Swaps in a minibinder against an OsmC family protein

The target is an OsmC family protein from Pseudomonadota.

Target sequence: MELVLIGTGGCSAFDVVHILEKGREAIEDCVVELDADRAETDPKVFTRIHMHFIVKGRALSHDKVKRAIDLSIEKYCSASAMMAKTATITHDFEVVETGAQ

Starting binder, the first template: MSIEEANELLREASERMVEEVRRAGSEREAREIIGRYMMIFIAILAAVLEPLSPKLPFRIHMGLEYVENAKGNKIKVPIPSVELQ

The predicted pose of the binder on its target:
């Protein structure tokens, strides 16, 4: 279960892409970097999960990017409510301008 | 599973997904196809991330490709890959 949730967290980038496209943003790519810690003793459950989103596109709205990520993480945290009791889940993001004017 | 093996499986699954999306008769059918393949992607990612879940960072890349279906709709599909940072 925990490994499937980590995989789902990584796939949240597709949700971000979908939301931004519906908002008519010129998104080109979304990368998520995952960093996590496990408990040292059995069961070695995750204790910390951090997701860093790198959102690439042309003239992207910082506010819309933040909103899309917040919505995607809310969906992820709701799906993993039991894991959220044992792990601190955090995220941040950066926007990378890819277009020449 | 190694990262190289995982990326080969992800690539193969993505190619099959793209072929099915090309034959889809609607955007709705294409989204259903993508949803089924997302479960395969999640399984592959989970298998490769288990041995790498220590403190070393890793990156999941969700690339994008536009695929035209049988009706001429352009459908955006995910093309996942994974790497160590």
């Amino acid at each position: 279960m925990e490994l499937v949730l980590i995989g789902t967290g990584g796939c949240s980038a597709f949700d971000v892409v979908h939301i931004l496209e519906k908002g008519r943003e010129a998104i080109e790519d979304c990368v998520v970097e995952l960093d996590a810690d496990r408990a040292e003793t059995d069961p070695k459950v995750f204790t910390r999960i951090h997701m860093h989103f790198i959102v690439k596109g042309r003239a992207l709205s910082h506010d819309k990017v933040k909103r899309a990520i917040d919505l995607s993480i809310e969906k992820y945290c709701s799906a993993s409510a039991m894991m959220a009791k044992t792990a601190t889940i955090t995220h941040d993001f950066e926007v990378v301008e890819t277009g020449a004017q | 599973m190694s990262i190289e093996e995982a990326n080969e499986l992800l690539r193969e699954a993505s190619e099959r997904m793209v072929e099915e999306v090309r034959r889809a008769g609607s955007e709705r059918e294409a989204r259903e196809i993508i949803g089924r393949y997302m479960m395969i992607f999640i399984a592959i990612l989970a298998a490769v991330l288990e041995p790498l879940s220590p403190k070393l960072p890793f990156r999941i890349h969700m690339g994008l490709e536009y695929v035209e279906n049988a009706k001429g709709n352009k459908i955006k599909v995910p093309i996942p890959s994974v790497e160590l940072q």

All structures and binding changes here are computed predictions, not experimental observations.

R31K/L64K is predicted to weaken binding, and the complex cannot be modelled reliably. In the template, binder R31 only grazes target H18, while L64 on the binder's first strand rests against target V17. A charged lysine may suit that nonpolar contact poorly, though the swaps are not tested separately.

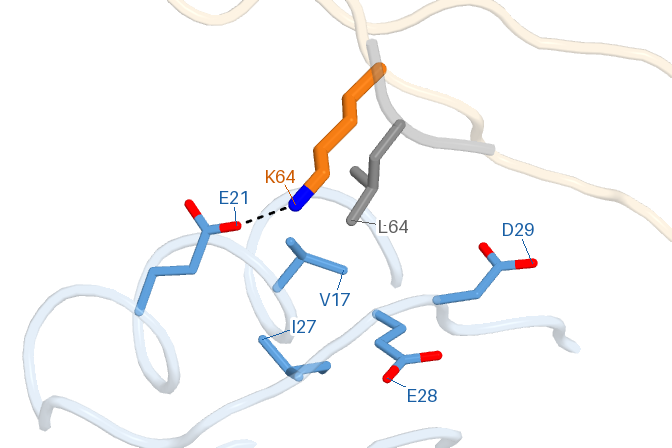
L64K near target V17, E21 and I27, with the old side chain gray, the new one orange and target residues blue. Dashes in these pictures mark polar contacts in a single prediction; some don't hold up in repeat predictions, and the text doesn't count them.

For L45R/R59Y, predicted binding is far weaker, with no dependable pose. Binder R59 lies across target V31 and forms a salt bridge with E33, which tyrosine cannot do. L45R puts a charge on the binder's second helix, near target G7 and C11. Either change could be costly.

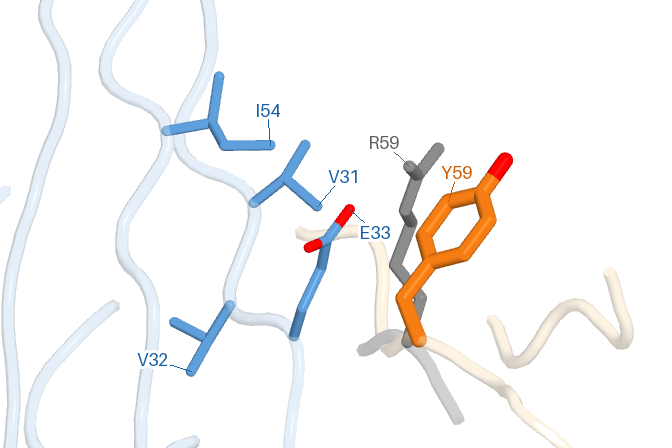
R59Y with target V31, V32 and E33.

L52E leaves predicted binding about the same. Neither side chain at this binder loop position makes lasting contact with the target, although binder P57 now meets target D35. The template stays.

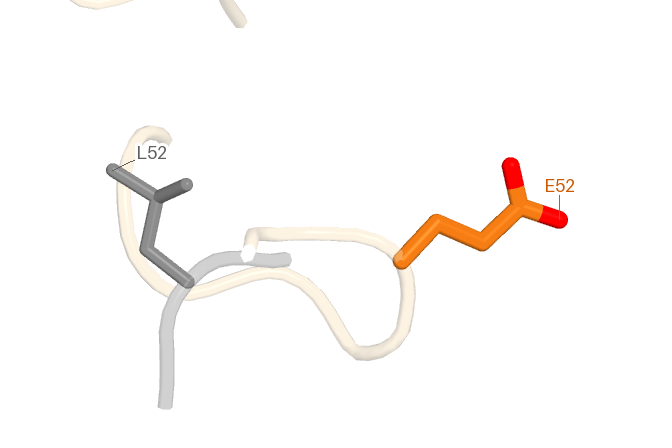
L52E, with the old binder overlaid on the new pose and no target residue close enough to show.

P54Q/F58A also makes little difference to predicted binding and is not kept. The binder loop loses a faint contact with target A36. A58 gives up phenylalanine's packing against target L34 but retains the backbone hydrogen bond to it, which suggests that strand pairing here does not need the ring.

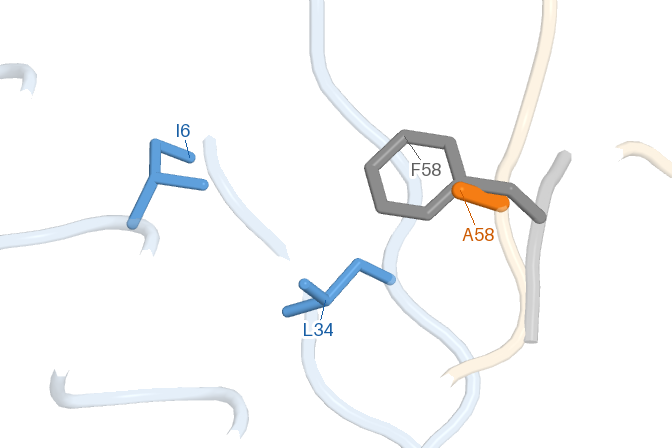
F58A beside target I6 and L34.

The S53P/K55S/L64P variant is predicted to bind more weakly, and its placement is uncertain. Binder S53 has no regular partner, but K55 contacts target D37 and L64 contacts target V17. Proline lacks a backbone NH and could distort the strand at 64, one possible cause among these swaps.

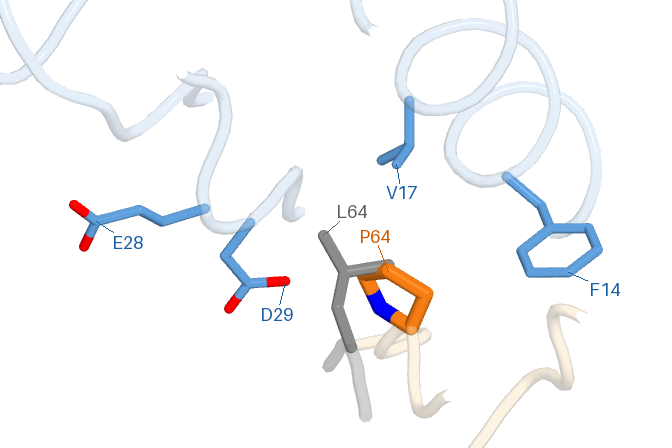
L64P near target F14, V17, E28 and D29.

E50K/F58Y/L64R is predicted to weaken binding, again without a trustworthy pose. It reverses the charge of binder E50, next to target L3, adds a hydroxyl to the ring against target L34, and places a charge by target V17. Lysine, proline and arginine at binder 64 all appear in unfavorable variants, but always alongside other swaps.

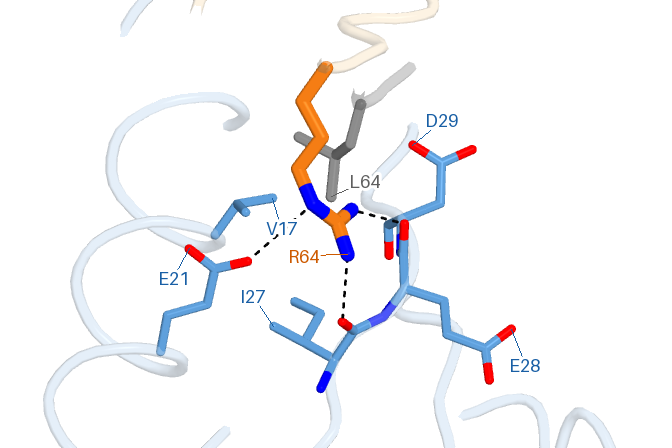
L64R near target V17, E21, I27 and D29.

With A46W/S53D/P54W, predicted binding is essentially unchanged. Binder W46 reaches target E2, L3 and I6, W54 lies against E2, I6 and R38, and D53 forms a salt bridge with that same arginine. Meanwhile binder M38 leaves target F14 and binder E50 leaves target L3, so the gains and losses may cancel. The template is retained.

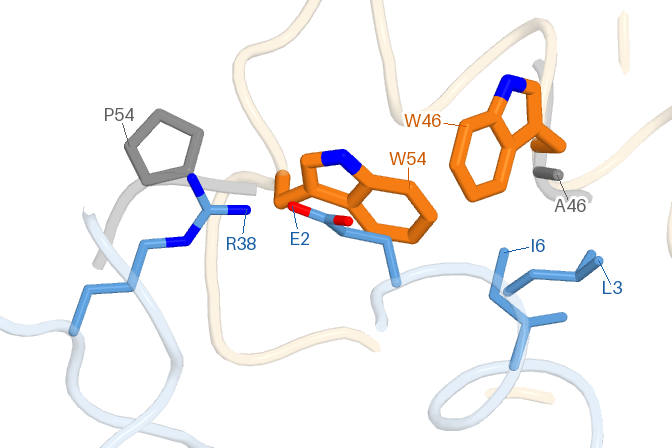
P54W and A46W with target E2, L3, I6 and R38, the old binder overlaid on the new pose.

Q85R has no clear effect on predicted binding and is set aside. The binder's last residue trades a hydrogen bond to target E33 for a salt bridge. Binder R59 already pairs with that glutamate, so another positive partner may add little.

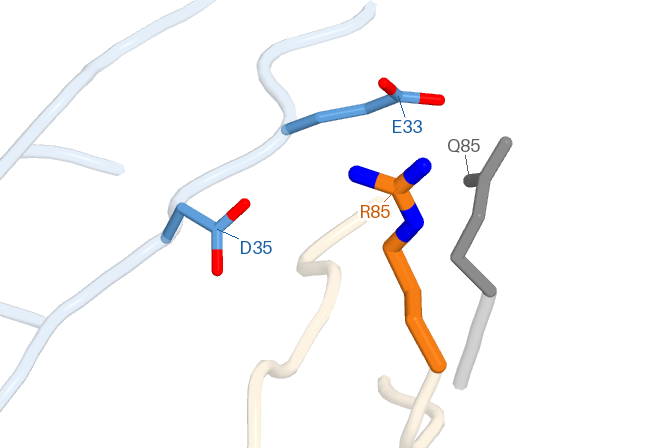
Q85R beside target E33 and D35.

P57R/K76M is predicted to strengthen binding and becomes the template. Binder P57 only brushes target L34, whereas R57 forms a salt bridge with target D35. Nearby, binder P54 and L56 gain backbone hydrogen bonds to target R38 and A36, and L56 meets target F46. Removing proline may let the strand pairing extend. On the binder's second strand, M76 gives up lysine's salt bridge with target E21 but lies against both V17 and E21. Neither swap can be credited alone.

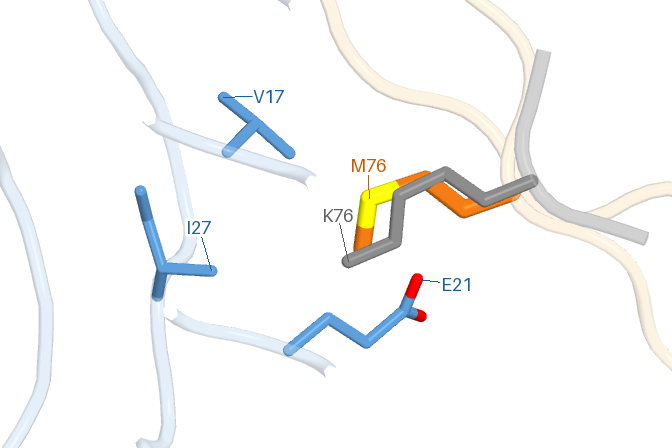
K76M with target V17, E21 and I27.

Weaker binding is predicted for Y66M/P78I. Methionine loses the hydrogen bond from binder Y66 to target E21, and isoleucine loses the contact between binder P78 and target F14. Binder I34 also leaves F14, and binder M38 leaves target C11, suggesting a looser fit along this target helix.

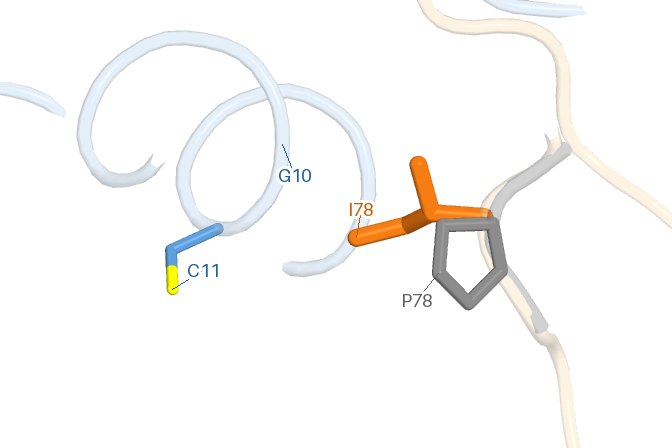
P78I near target G10 and C11, with the old binder overlaid on the new pose.

K55R/L56I/F58A is predicted to bind more tightly and is carried forward. Where binder K55 makes only glancing contacts, R55 forms salt bridges with target D35 and D37, despite the like charge of target R48 nearby. I56 preserves the backbone bond to target A36 and the contact with F46. A58 sheds packing against target I6 and L34 while keeping its backbone bond. The new charge pairs are a plausible explanation, though no variant isolates them.

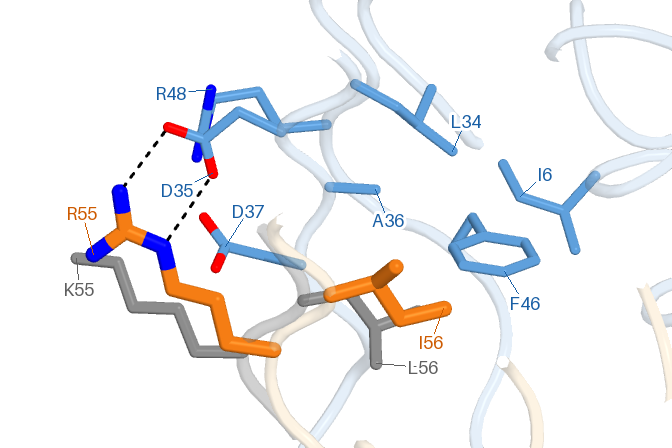
L56I and K55R among target D35, A36, D37, F46 and R48.

Predicted binding holds roughly steady with M38V/A58V, so the template stays. The shorter V38 on the binder's second helix loses methionine's contacts with target C11 and F14, while V58 restores packing against target L34. Binder R57 gains a salt bridge with target D37 as R55 loses its bridge with D35, perhaps an even trade.

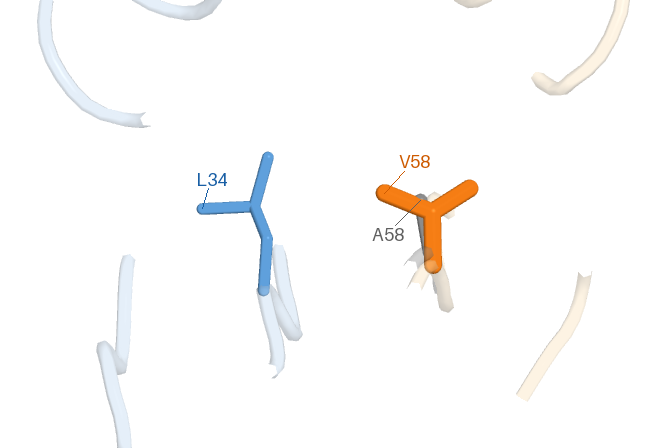
A58V against target L34.

M38R alone is predicted to strengthen binding and enters the template. In place of methionine's nonpolar contacts with target C11 and F14, arginine forms a salt bridge with target D15. That pairing appears to outweigh the nearby positive charge of target K75 and the loss of binder M76's contact with target V17. Valine offers neither the charge nor the reach.

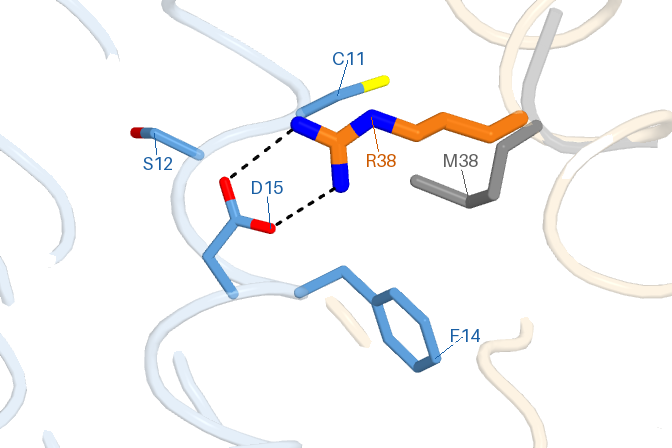
M38R with target C11, F14 and D15.

Tighter binding is predicted for L52E/L64I, which becomes the template. Binder E52 comes only loosely near the positive target residues R38 and K44. I64 keeps leucine's contacts with target V17 and E28 but drops I27 and D29. The binder's second helix also settles differently: I42 moves from target G7 and T8 to F14, and binder L45 and V48 meet target I6. This repacking may matter more than the swapped residues' own contacts. L52E was neutral on an earlier template, but that does not establish I64 as the cause.

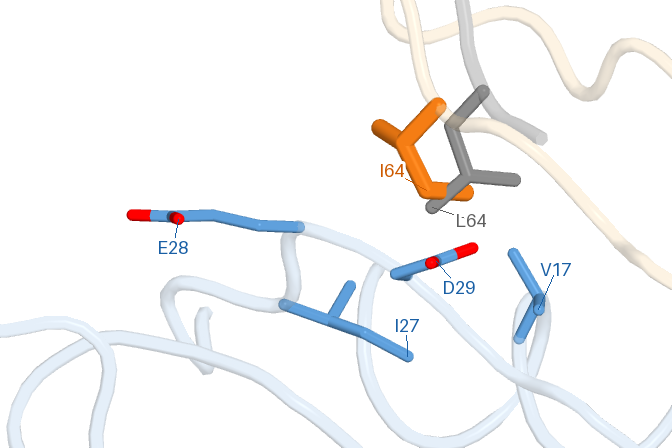
L64I with target V17, I27, E28 and D29.

E50M is predicted to weaken binding. In the current template, binder E50 lies against target V4, L5 and I6, hydrogen-bonds to the backbone of L5 and I6, and forms a salt bridge with target R38. Methionine cannot replace those polar bonds and contacts target L3 instead. Binder F41 and I42 also lose target F14, suggesting that the glutamate helps position the helix.

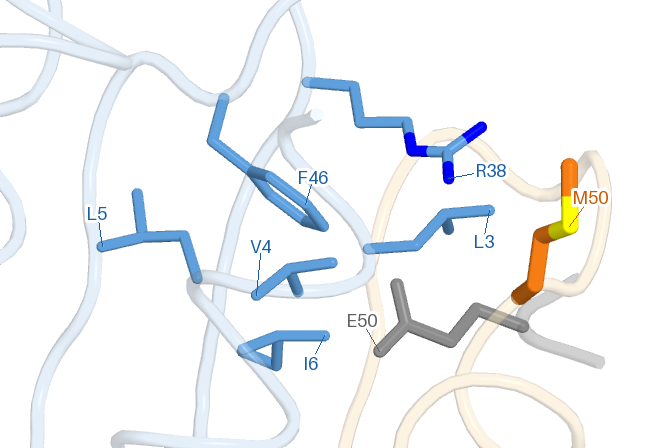
E50M among target L3 to I6, R38 and F46.

The E50L variant is likewise predicted to bind more weakly. Leucine contacts target L3 and F46, and its backbone hydrogen-bonds to target R38, but the carboxylate's bonds are gone. Binder R38, F41 and I42 all lose their packing against target F14. As with methionine, nonpolar contact seems a poor substitute for the acid.

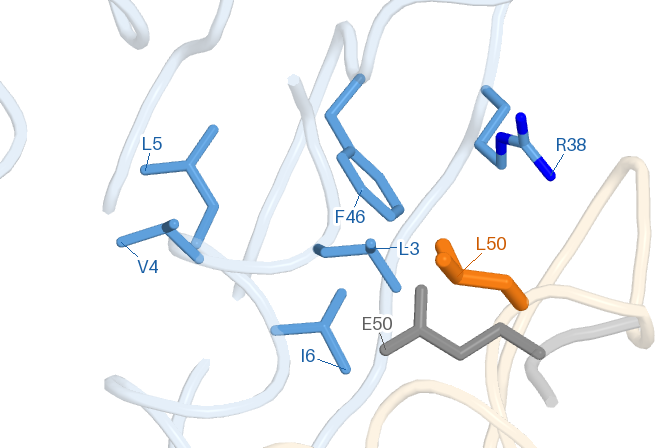
E50L among target L3 to I6, R38 and F46.

For E50L/P54R/S81T, the prediction is again weaker binding. Binder R54 keeps the backbone bond to target R38 and adds a salt bridge with target E40, while position 81 stays clear of the target. L50 contacts target L3, and the same binder residues leave target F14. The new bridge apparently cannot make up for losing the glutamate.

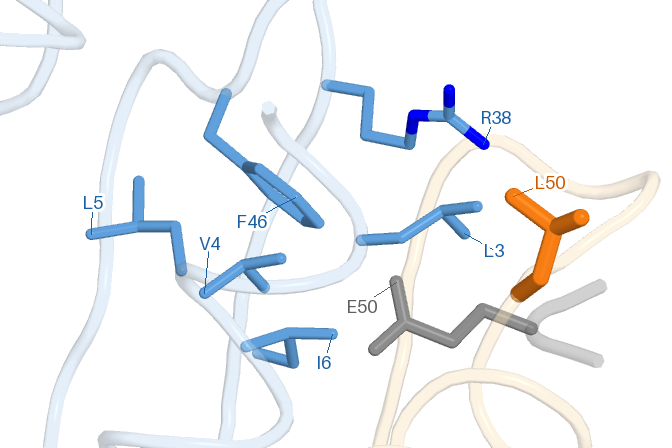
The E50L swap of this variant, with target L3 to I6, R38 and F46.

E8R/E15R/K74Q is predicted to leave binding much as it is, and is not adopted. Binder positions 8 and 15 on the first helix and 74 on the second strand have no persistent target contact before or after, which probably explains why their charges matter so little.

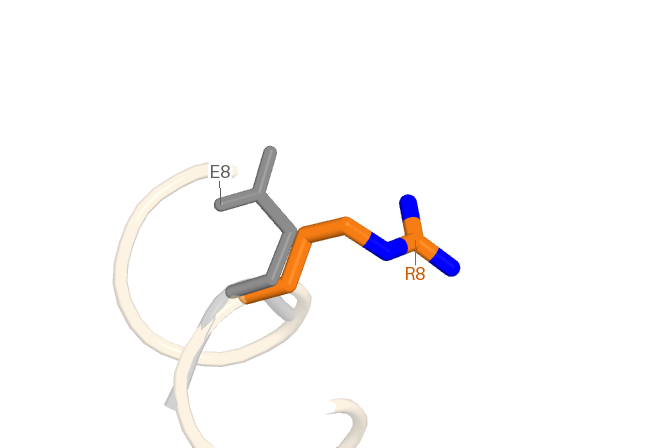
E8R, with no target residue near enough to draw.

E50L/P54R is predicted to weaken binding, as it does with S81T included. Binder R54 again pairs with target E40, but L50 lacks the glutamate's polar bonds. Although binder I34 gains contact with target F14, binder R38, F41 and I42 lose it.

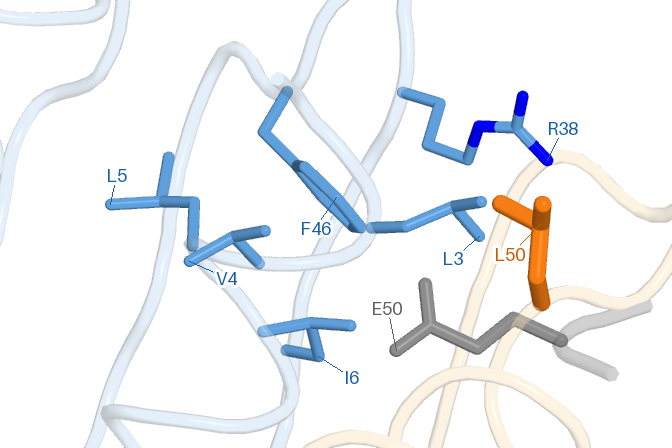
E50L in the variant with P54R, beside target L3 to I6, R38 and F46.

The best design is the last template, carrying M38R/L52E/K55R/L56I/P57R/F58A/L64I/K76M. It is predicted to bind far more tightly than the starting binder, with a confidently modelled interface.

Final binder: MSIEEANELLREASERMVEEVRRAGSEREAREIIGRYRMIFIAILAAVLEPESPRIRARIHMGIEYVENAKGNKIMVPIPSVELQ

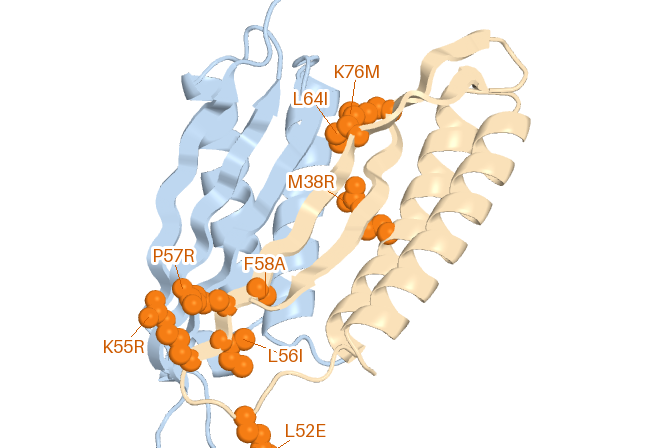
The final complex, with the target pale blue, the binder pale orange and side chains that differ from the start as orange spheres.

The predictions favor a binder that pairs a strand with the target's exposed strand edge. Binder positions 54, 56, 58, 60 and 62 make backbone hydrogen bonds to target R38, A36, L34, V32 and C30. Along one face, nonpolar side chains suit binder 56, 60, 62 and 64, covering target F46, I6, L34, F14 and V17, while alanine suffices at 58. Along the other, arginines at binder 55, 57 and 59 face the acidic row of target E33, D35 and D37.

On the target's helix, the models favor nonpolar cover for F14 from binder F41, I42, P78 and P80, for I6 from binder L45 and V48, and for V17 from binder I64 and M76. The clearest single-swap lessons concern charge: arginine at binder 38 to reach target D15, and glutamate at binder 50 to engage target R38 and the backbone of L5 and I6.

The predictions argue against a nonpolar residue at binder 50. More tentatively, since these swaps come in groups, they disfavor charge or proline at 64, L45R/R59Y and Y66M/P78I. Tryptophans near the target's N-terminus and charge changes away from the interface bring no predicted gain.